Researcher: An arginine on one strand of our target, a gammaproteobacterial thioredoxin, offers a binder both a long charged side chain and an exposed backbone edge. A nanobody is placed against it.

Target sequence: MAFARDAVAVEPEAASIAASEGWLLLEFGAPWCGHCIAAQPALQALADGQALAHVKVEDGKGRPLGRAFRVTLWPTVVLLHDGQERARVVRPRDSDDLGPLLAALARG

Starting nanobody: EVQLVESGGGVVQPGGSLRLSCVASRITVRDDQMAWYRQTPGNQRDWLATITIGGNELYADSVKGRFTVSRDNAKNTVYLQMNSLRPEDTALYYCRDDNYGYWGQGTLVTVSS

Co-folded model of the target and the binder:
């Protein structure tokens, strides 16, 4: 699965994320967040260009997954492989800000 | 407020080495993804290296094999070891906390023949 337009209706359990296989682009944010909106074109290009599974999760008070990933700013975008975090980016403005994710993907 | 203070910059001959330090306060570098960038006048900051929460090291192609990022959790410090320096490595070098998005003030590296 590639780029997700909408946040999932039900927040995934942390255990389900930890048990995931392959590459996963896990995005935390909110639909009203200006930085989140600004990041969407670059994230779409990445997810579609690399054929990454992409899960968009709304974060906020009482939302345990964002706390488990120590999300402090939106968007926070975490790249996982087999449930392990390989890199993250915070408030990427464009594809130039995705260097750490691309490097992690290339490393395998 | 997170504070990041870079040091270790200076003037070095081509082919020389420098080790930059970034001392962090109000965060624990073990728990965060930390990165190094550099900037020349009139240009965007260029990403160079990242040390992830899990301890993985990521590098831009321009510095692979020459630069090494590391951290010392006891000193709450991130390092950038720069070897085989070239005149084009002359720049202001910044440390960044990728979790909070804070930048240090930078430390100047000048590589001159």
């Amino acid at each position: 699965m590639a780029f997700a337009r909408d946040a999932v209706a039900v927040e995934p359990e942390a255990a389900s994320i930890a048990a995931s296989e392959g590459w996963l682009l896990l995005e935390f944010g909110a639909p009203w967040c200006g930085h989140c909106i600004a990041a969407q074109p670059a994230l779409q290009a990445l997810a579609d260009g690399q054929a990454l599974a992409h899960v968009k999760v709304e974060d906020g008070k009482g939302r345990p997954l964002g706390r488990a990933f120590r999300v402090t700013l939106w968007p926070t975008v975490v790249l996982l492989h087999d449930g392990q975090e390989r890199a993250r980016v915070v408030r990427p403005r464009d594809s130039d800000d995705l260097g750490p994710l691309l490097a992690a993907l290339a490393r395998g | 407020e997170v504070q990041l203070v870079e040091s270790g910059g200076g003037v070095v001959q081509p082919g020389g080495s420098l080790r930059l330090s970034c001392v962090a306060s109000r965060i624990t570098v073990r728990d965060d993804q930390m990165a190094w960038y550099r900037q020349t006048p009139g240009n965007q900051r260029d990403w160079l290296a990242t040390i992830t929460i899990g301890g993985n090291e990521l590098y831009a192609d321009s510095v692979k094999g020459r630069f090494t990022v590391s951290r010392d959790n006891a000193k709450n410090t991130v390092y950038l070891q720069m070897n085989s320096l070239r005149p084009e490595d002359t720049a202001l070098y910044y440390c960044r906390d990728d979790n909070y998005g804070y930048w240090g003030q930078g430390t100047l590296v000048t590589v001159s023949s």

Counting sequentially along each chain, without antibody numbering, how do they meet?

Modeller: The structures and outcomes all come from prediction, so real binding may differ. That arginine is the target's R88. The binder's Q33, in CDR1, hydrogen-bonds to its backbone and rests against it and A87. Framework W47 and CDR2's L58 cover a target helix, together touching G99, P100, A103 and A104. The backbone of binder E57 bonds to target R107, while CDR3's N99 and Y100 meet the target's loop residue T72.

Researcher: What does D to W at position 98, in CDR3, do?

Modeller: It ranks far worse than the start. The binder's D98 only grazes target V90, yet with tryptophan there is no reliable pose. Bulk or lost charge could be responsible, but that faint contact explains little.

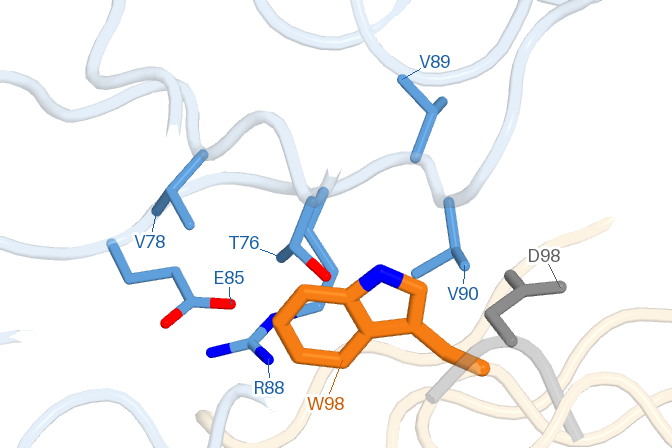
D to W at position 98, overlaid on the earlier pose near R88 and V90, with the old side chain gray, the new one orange and target residues blue. Throughout, dashed lines are the polar contacts of just the one model drawn; a bond that most other predictions lack is treated as absent in the text.

Researcher: And Q to W at position 33 with N to E at position 56?

Modeller: The modelled interface deteriorates sharply, and the binder cannot be placed with confidence. Tryptophan removes the amide suited to bonding with target R88's backbone. Glutamate lengthens and charges a CDR2 residue that only brushes target R86 and R107. Either mutation could be at fault.

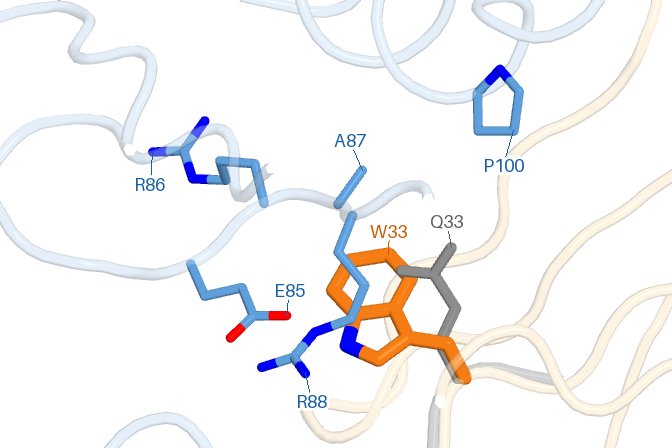
Q to W at position 33, overlaid on the earlier pose near target R86, A87 and R88.

Researcher: How does D to S at position 98 fare?

Modeller: It scores far below the start, again without a dependable pose. Serine is small, so crowding cannot account for both substitutions. The aspartate may shape CDR3 or complement the arginine-rich target surface, though its contacts show neither.

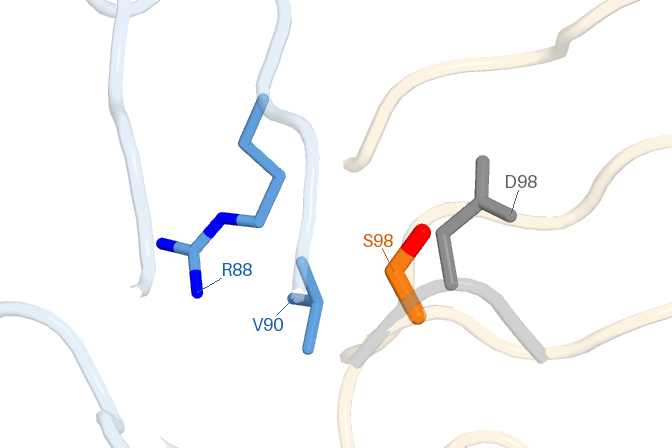
D to S at position 98, overlaid on the earlier pose beside target R88 and V90.

Researcher: Take L to W at position 58 together with N to L at position 99.

Modeller: That candidate ranks worse, and its placement is uncertain. The binder's L58 lies against target P100, A103 and A104, where a large ring may not fit. N99 bonds to target T72 through its backbone, which leucine could do in principle. The two effects cannot be separated.

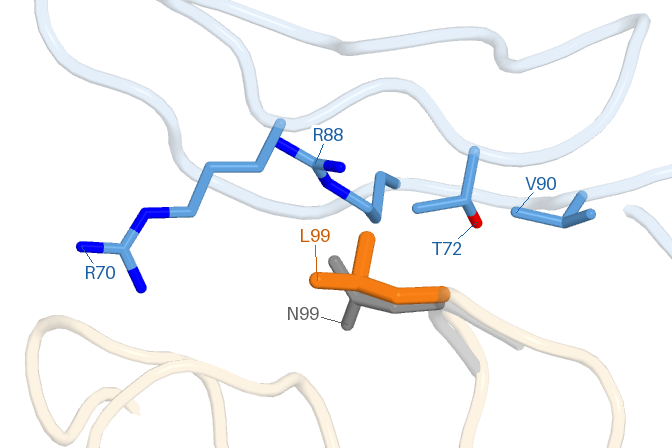
N to L at position 99, overlaid on the earlier pose near target R70, T72 and R88.

Researcher: What about G to V at position 101?

Modeller: The modelled interface improves greatly, and this becomes the running best. In CDR3, glycine has no side chain and hardly reaches target L73, whereas valine settles against target V90. It probably helps by covering a hydrophobic surface, and may also stiffen the loop.

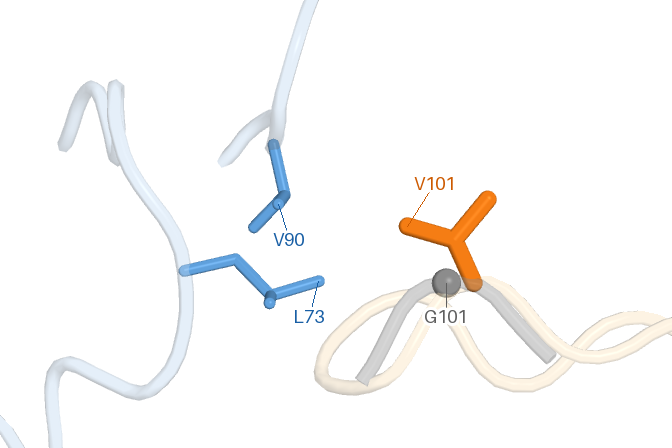
G to V at position 101, with target L73 and V90.

Researcher: With V101 in place, what follows from L to S at position 58?

Modeller: It scores far below the running best, with no trustworthy pose. Leucine covers the nonpolar face formed by target P100, A103 and A104. Serine is short and polar, so it presumably leaves that patch of helix uncovered.

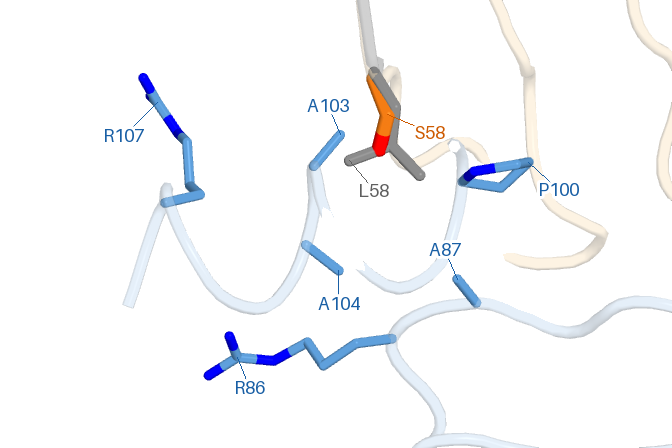
L to S at position 58, with target P100, A103 and A104.

Researcher: And D to A at position 98?

Modeller: This ranks far worse too, and no convincing pose emerges. Large, small polar and small nonpolar replacements all give the same result. I infer that something specific to aspartate matters, beyond its slight touch on target V90.

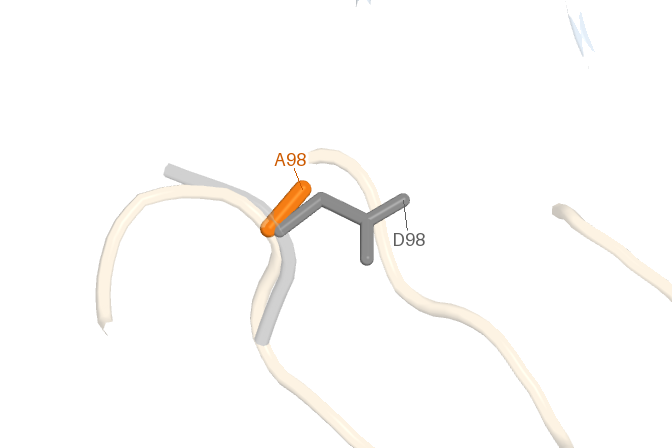
D to A at position 98, overlaid on the earlier pose, with no target residue close enough to draw.

Researcher: What happens with N to V at position 99?

Modeller: The candidate ranks better and takes over as the running best. Valine keeps the backbone bond to target T72 and adds packing against R70 and R88, plausibly because arginine's carbon stem makes a good nonpolar partner. Elsewhere, binder Q44 gains a hydrogen bond to target R93 and N56 moves against R107, while binder T52 leaves A87.

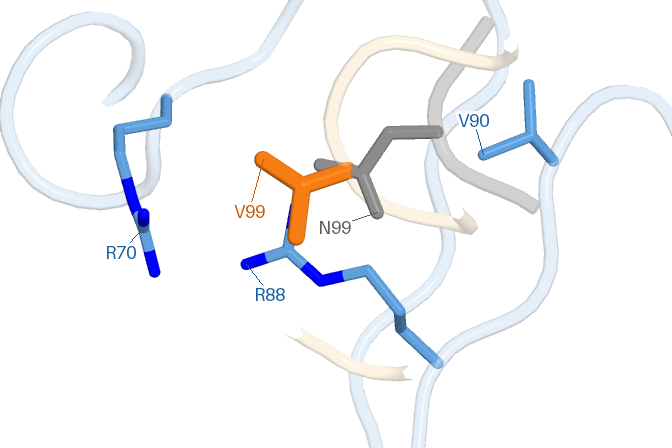
N to V at position 99, with target R70, R88 and V90.

Researcher: Does D to N at position 31, in CDR1, change anything?

Modeller: It ranks about level, so D31 stays. Both residues bond to target R70 through the binder's backbone, which would explain why removing the side chain's charge matters little.

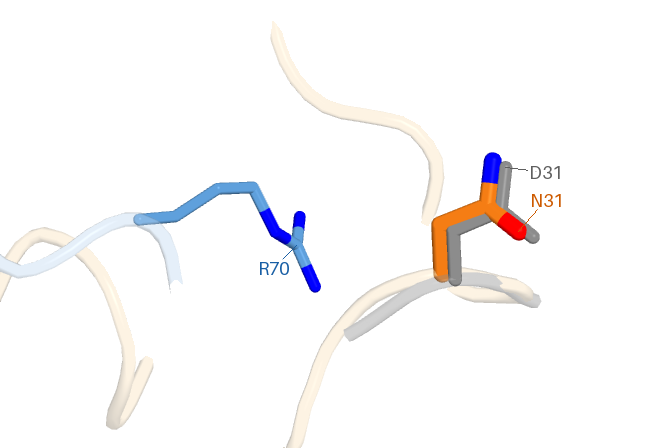
D to N at position 31, with target R70.

Researcher: How about E to W at position 57, in CDR2?

Modeller: The ranking hardly moves, and the mutation is not kept. Glutamate by now only skims target R107. With tryptophan the backbone bonds to it, and binder T52 gains packing on target R86 and A87 and a bond to R86's backbone. Those added contacts bring no evident benefit.

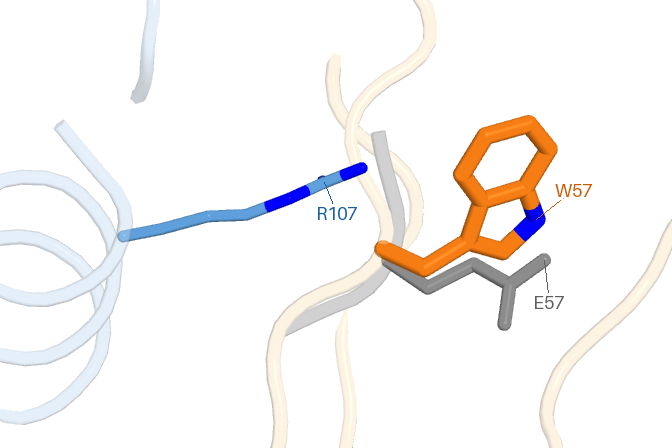
E to W at position 57, with target R107.

Researcher: Consider N to E at position 56 with V to E at position 99.

Modeller: Together they score far below the running best and leave the pose unresolved. They replace an asparagine that bonds to and lies against target R107, and a valine resting on R70 and R88. Acids might seem natural beside arginines, but reach and packing may matter as much as charge. Neither mutation is isolated.

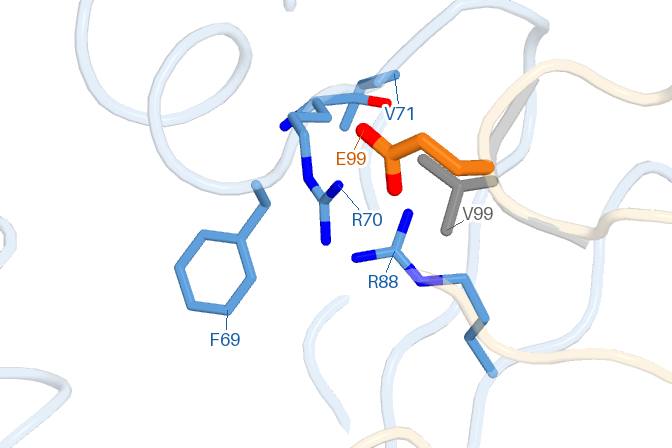
V to E at position 99, overlaid on the earlier pose near target R70 and R88.

Researcher: What of T to N at position 52 with N to D at position 56?

Modeller: The modelled interface improves, making this CDR2 pair part of the running best. Where threonine scarcely meets target R86, N52 lies against it and hydrogen-bonds to its backbone. D56 stays against target R107 and turns a hydrogen bond into a salt bridge, adding charge without extra length. Binder I53 also reaches target E85, although L58 loses P100 and V99 loses its bond to T72. Either mutation, or both, could supply the gain.

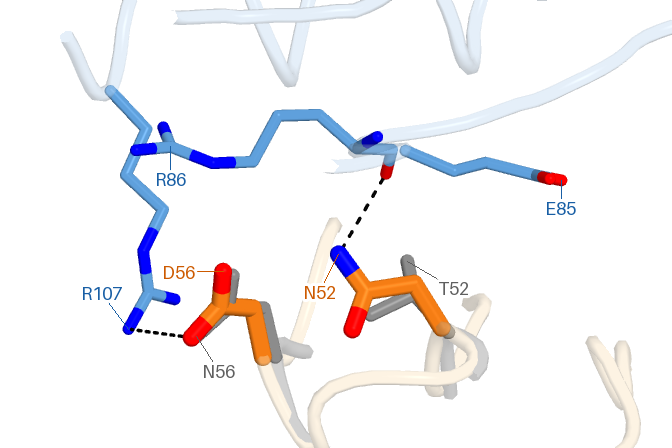
T to N at position 52 and N to D at position 56, with target E85, R86 and R107.

Researcher: And Y to Q at position 100, in CDR3?

Modeller: It ranks far worse. Tyrosine lies against target T72, while glutamine only brushes T72 and R70. Binder D32 gains a salt bridge to R70 and V99 regains its backbone bond, but these apparently cannot replace the ring's broad surface.

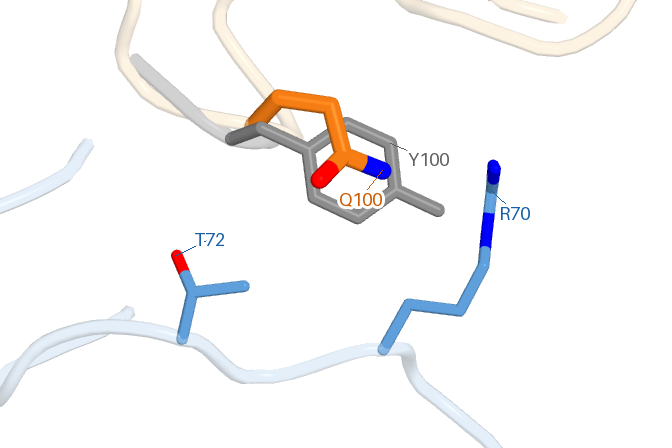
Y to Q at position 100, with target R70 and T72.

Researcher: What does D to N at position 31 do in this newer background?

Modeller: Again it scores about the same and is left out. The backbone bond to target R70 persists, suggesting that the charge is dispensable here too.

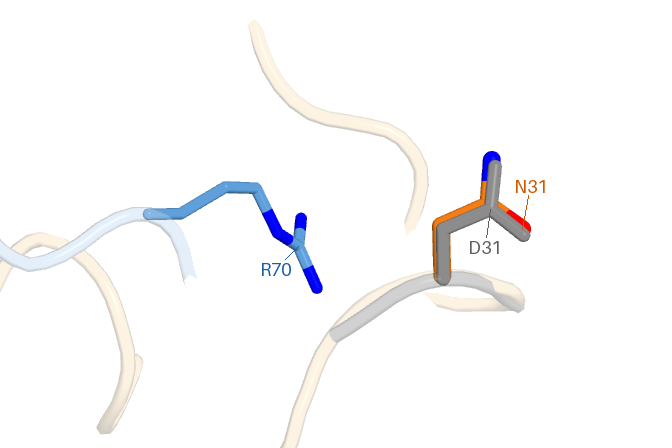
D to N at position 31, shown beside target R70.

Researcher: How does Y to H at position 59 compare?

Modeller: The modelled interface is essentially unchanged, so Y59 remains. At this CDR2 position either ring makes only glancing contact with target A103, leaving little to gain or lose.

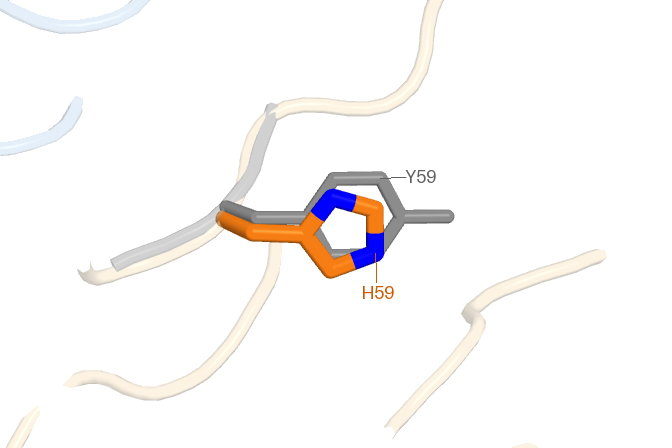
Y to H at position 59, with no target residue near enough to draw.

Researcher: And V to Y at position 99?

Modeller: It ranks alongside the running best, which keeps valine. Tyrosine also rests on target R70 and R88, restores the backbone bond to T72 and adds a hydrogen bond to E85. Binder I53, however, loses its contact with E85, so gains and losses may cancel.

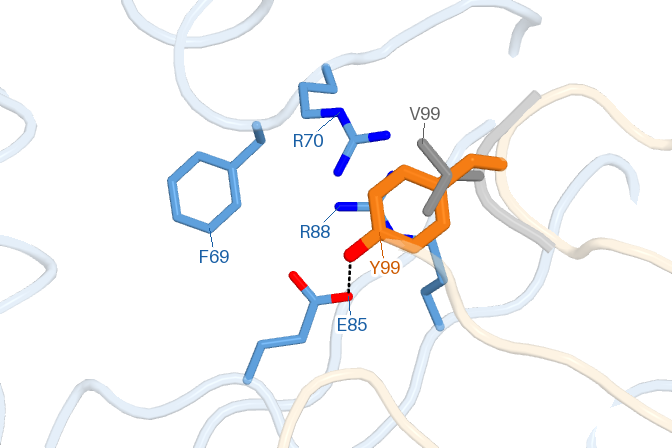
V to Y at position 99, with target R70, E85 and R88.

Researcher: What about Y to W at position 59?

Modeller: The candidate scores much the same and is not carried forward. The larger ring grazes target R107 as well as A103 but sits firmly on neither, as expected at an interface's rim.

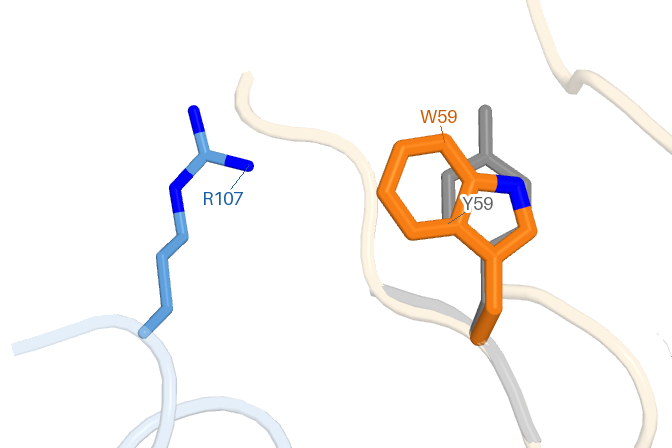
Y to W at position 59, with target R107.

Researcher: What comes of D to F at position 31 with Y to G at position 100?

Modeller: The modelled interface deteriorates. F31 keeps the backbone bond to target R70, and V99 recovers its bond to T72, but glycine gives up nearly all of tyrosine's contact with T72. The glutamine result makes the missing ring a likely cause, though phenylalanine may contribute.

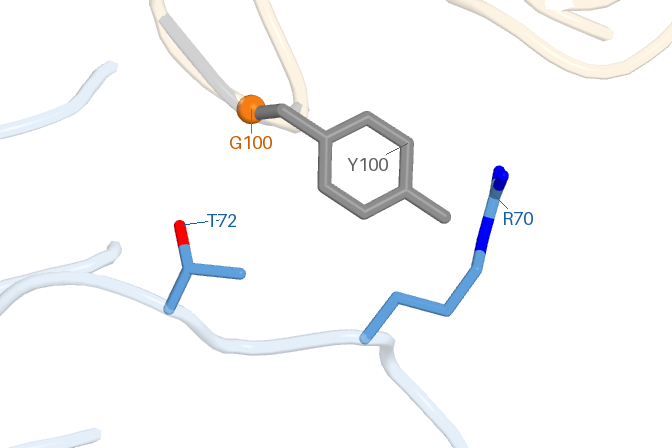
Y to G at position 100, with target R70 and T72.

Researcher: Which design comes out on top overall?

Modeller: The one combining G to V at position 101, N to V at position 99, T to N at position 52 and N to D at position 56. It ranks far better than the start, with a confidently predicted interface.

Final nanobody: EVQLVESGGGVVQPGGSLRLSCVASRITVRDDQMAWYRQTPGNQRDWLATINIGGDELYADSVKGRFTVSRDNAKNTVYLQMNSLRPEDTALYYCRDDVYVYWGQGTLVTVSS

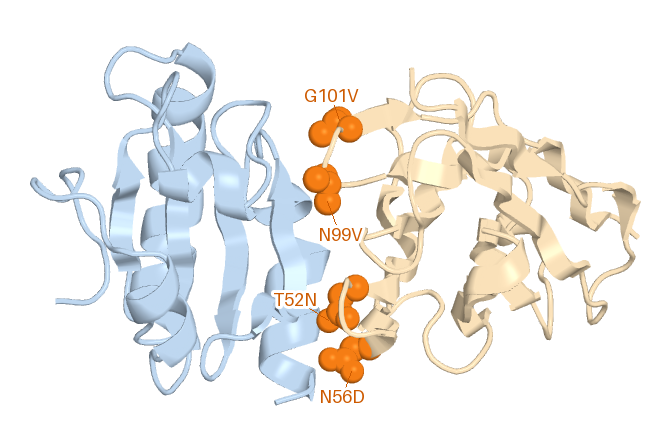
The final complex, with the target pale blue, the binder pale orange and side chains that differ from the start as orange spheres.

Researcher: So what does this target want from a binder?

Modeller: The predictions favor nonpolar cover from CDR3: valine at 101 against target L73 and V90, valine or tyrosine at 99 against R70 and R88, and tyrosine's ring at 100 against T72. The target helix suits hydrophobic partners too, with binder L58 on A103 and A104, and W47, never varied, on G99, P100 and A103.

Along the target strand, the favored design uses amides, Q33 and N52, to bond to the backbone of R88 and R86, while the short acid D56 pairs with R107. Their individual contributions remain uncertain. Binder positions 31, 57 and 59 tolerate the single mutations tried, without gain.

The predictions argue against replacing D98, however slight its contacts, putting serine at 58, or giving up the ring at 100. Tryptophan at 33 or 58, leucine at 99 and glutamate at 56 or 99 also call for caution, though they appear only in paired mutations.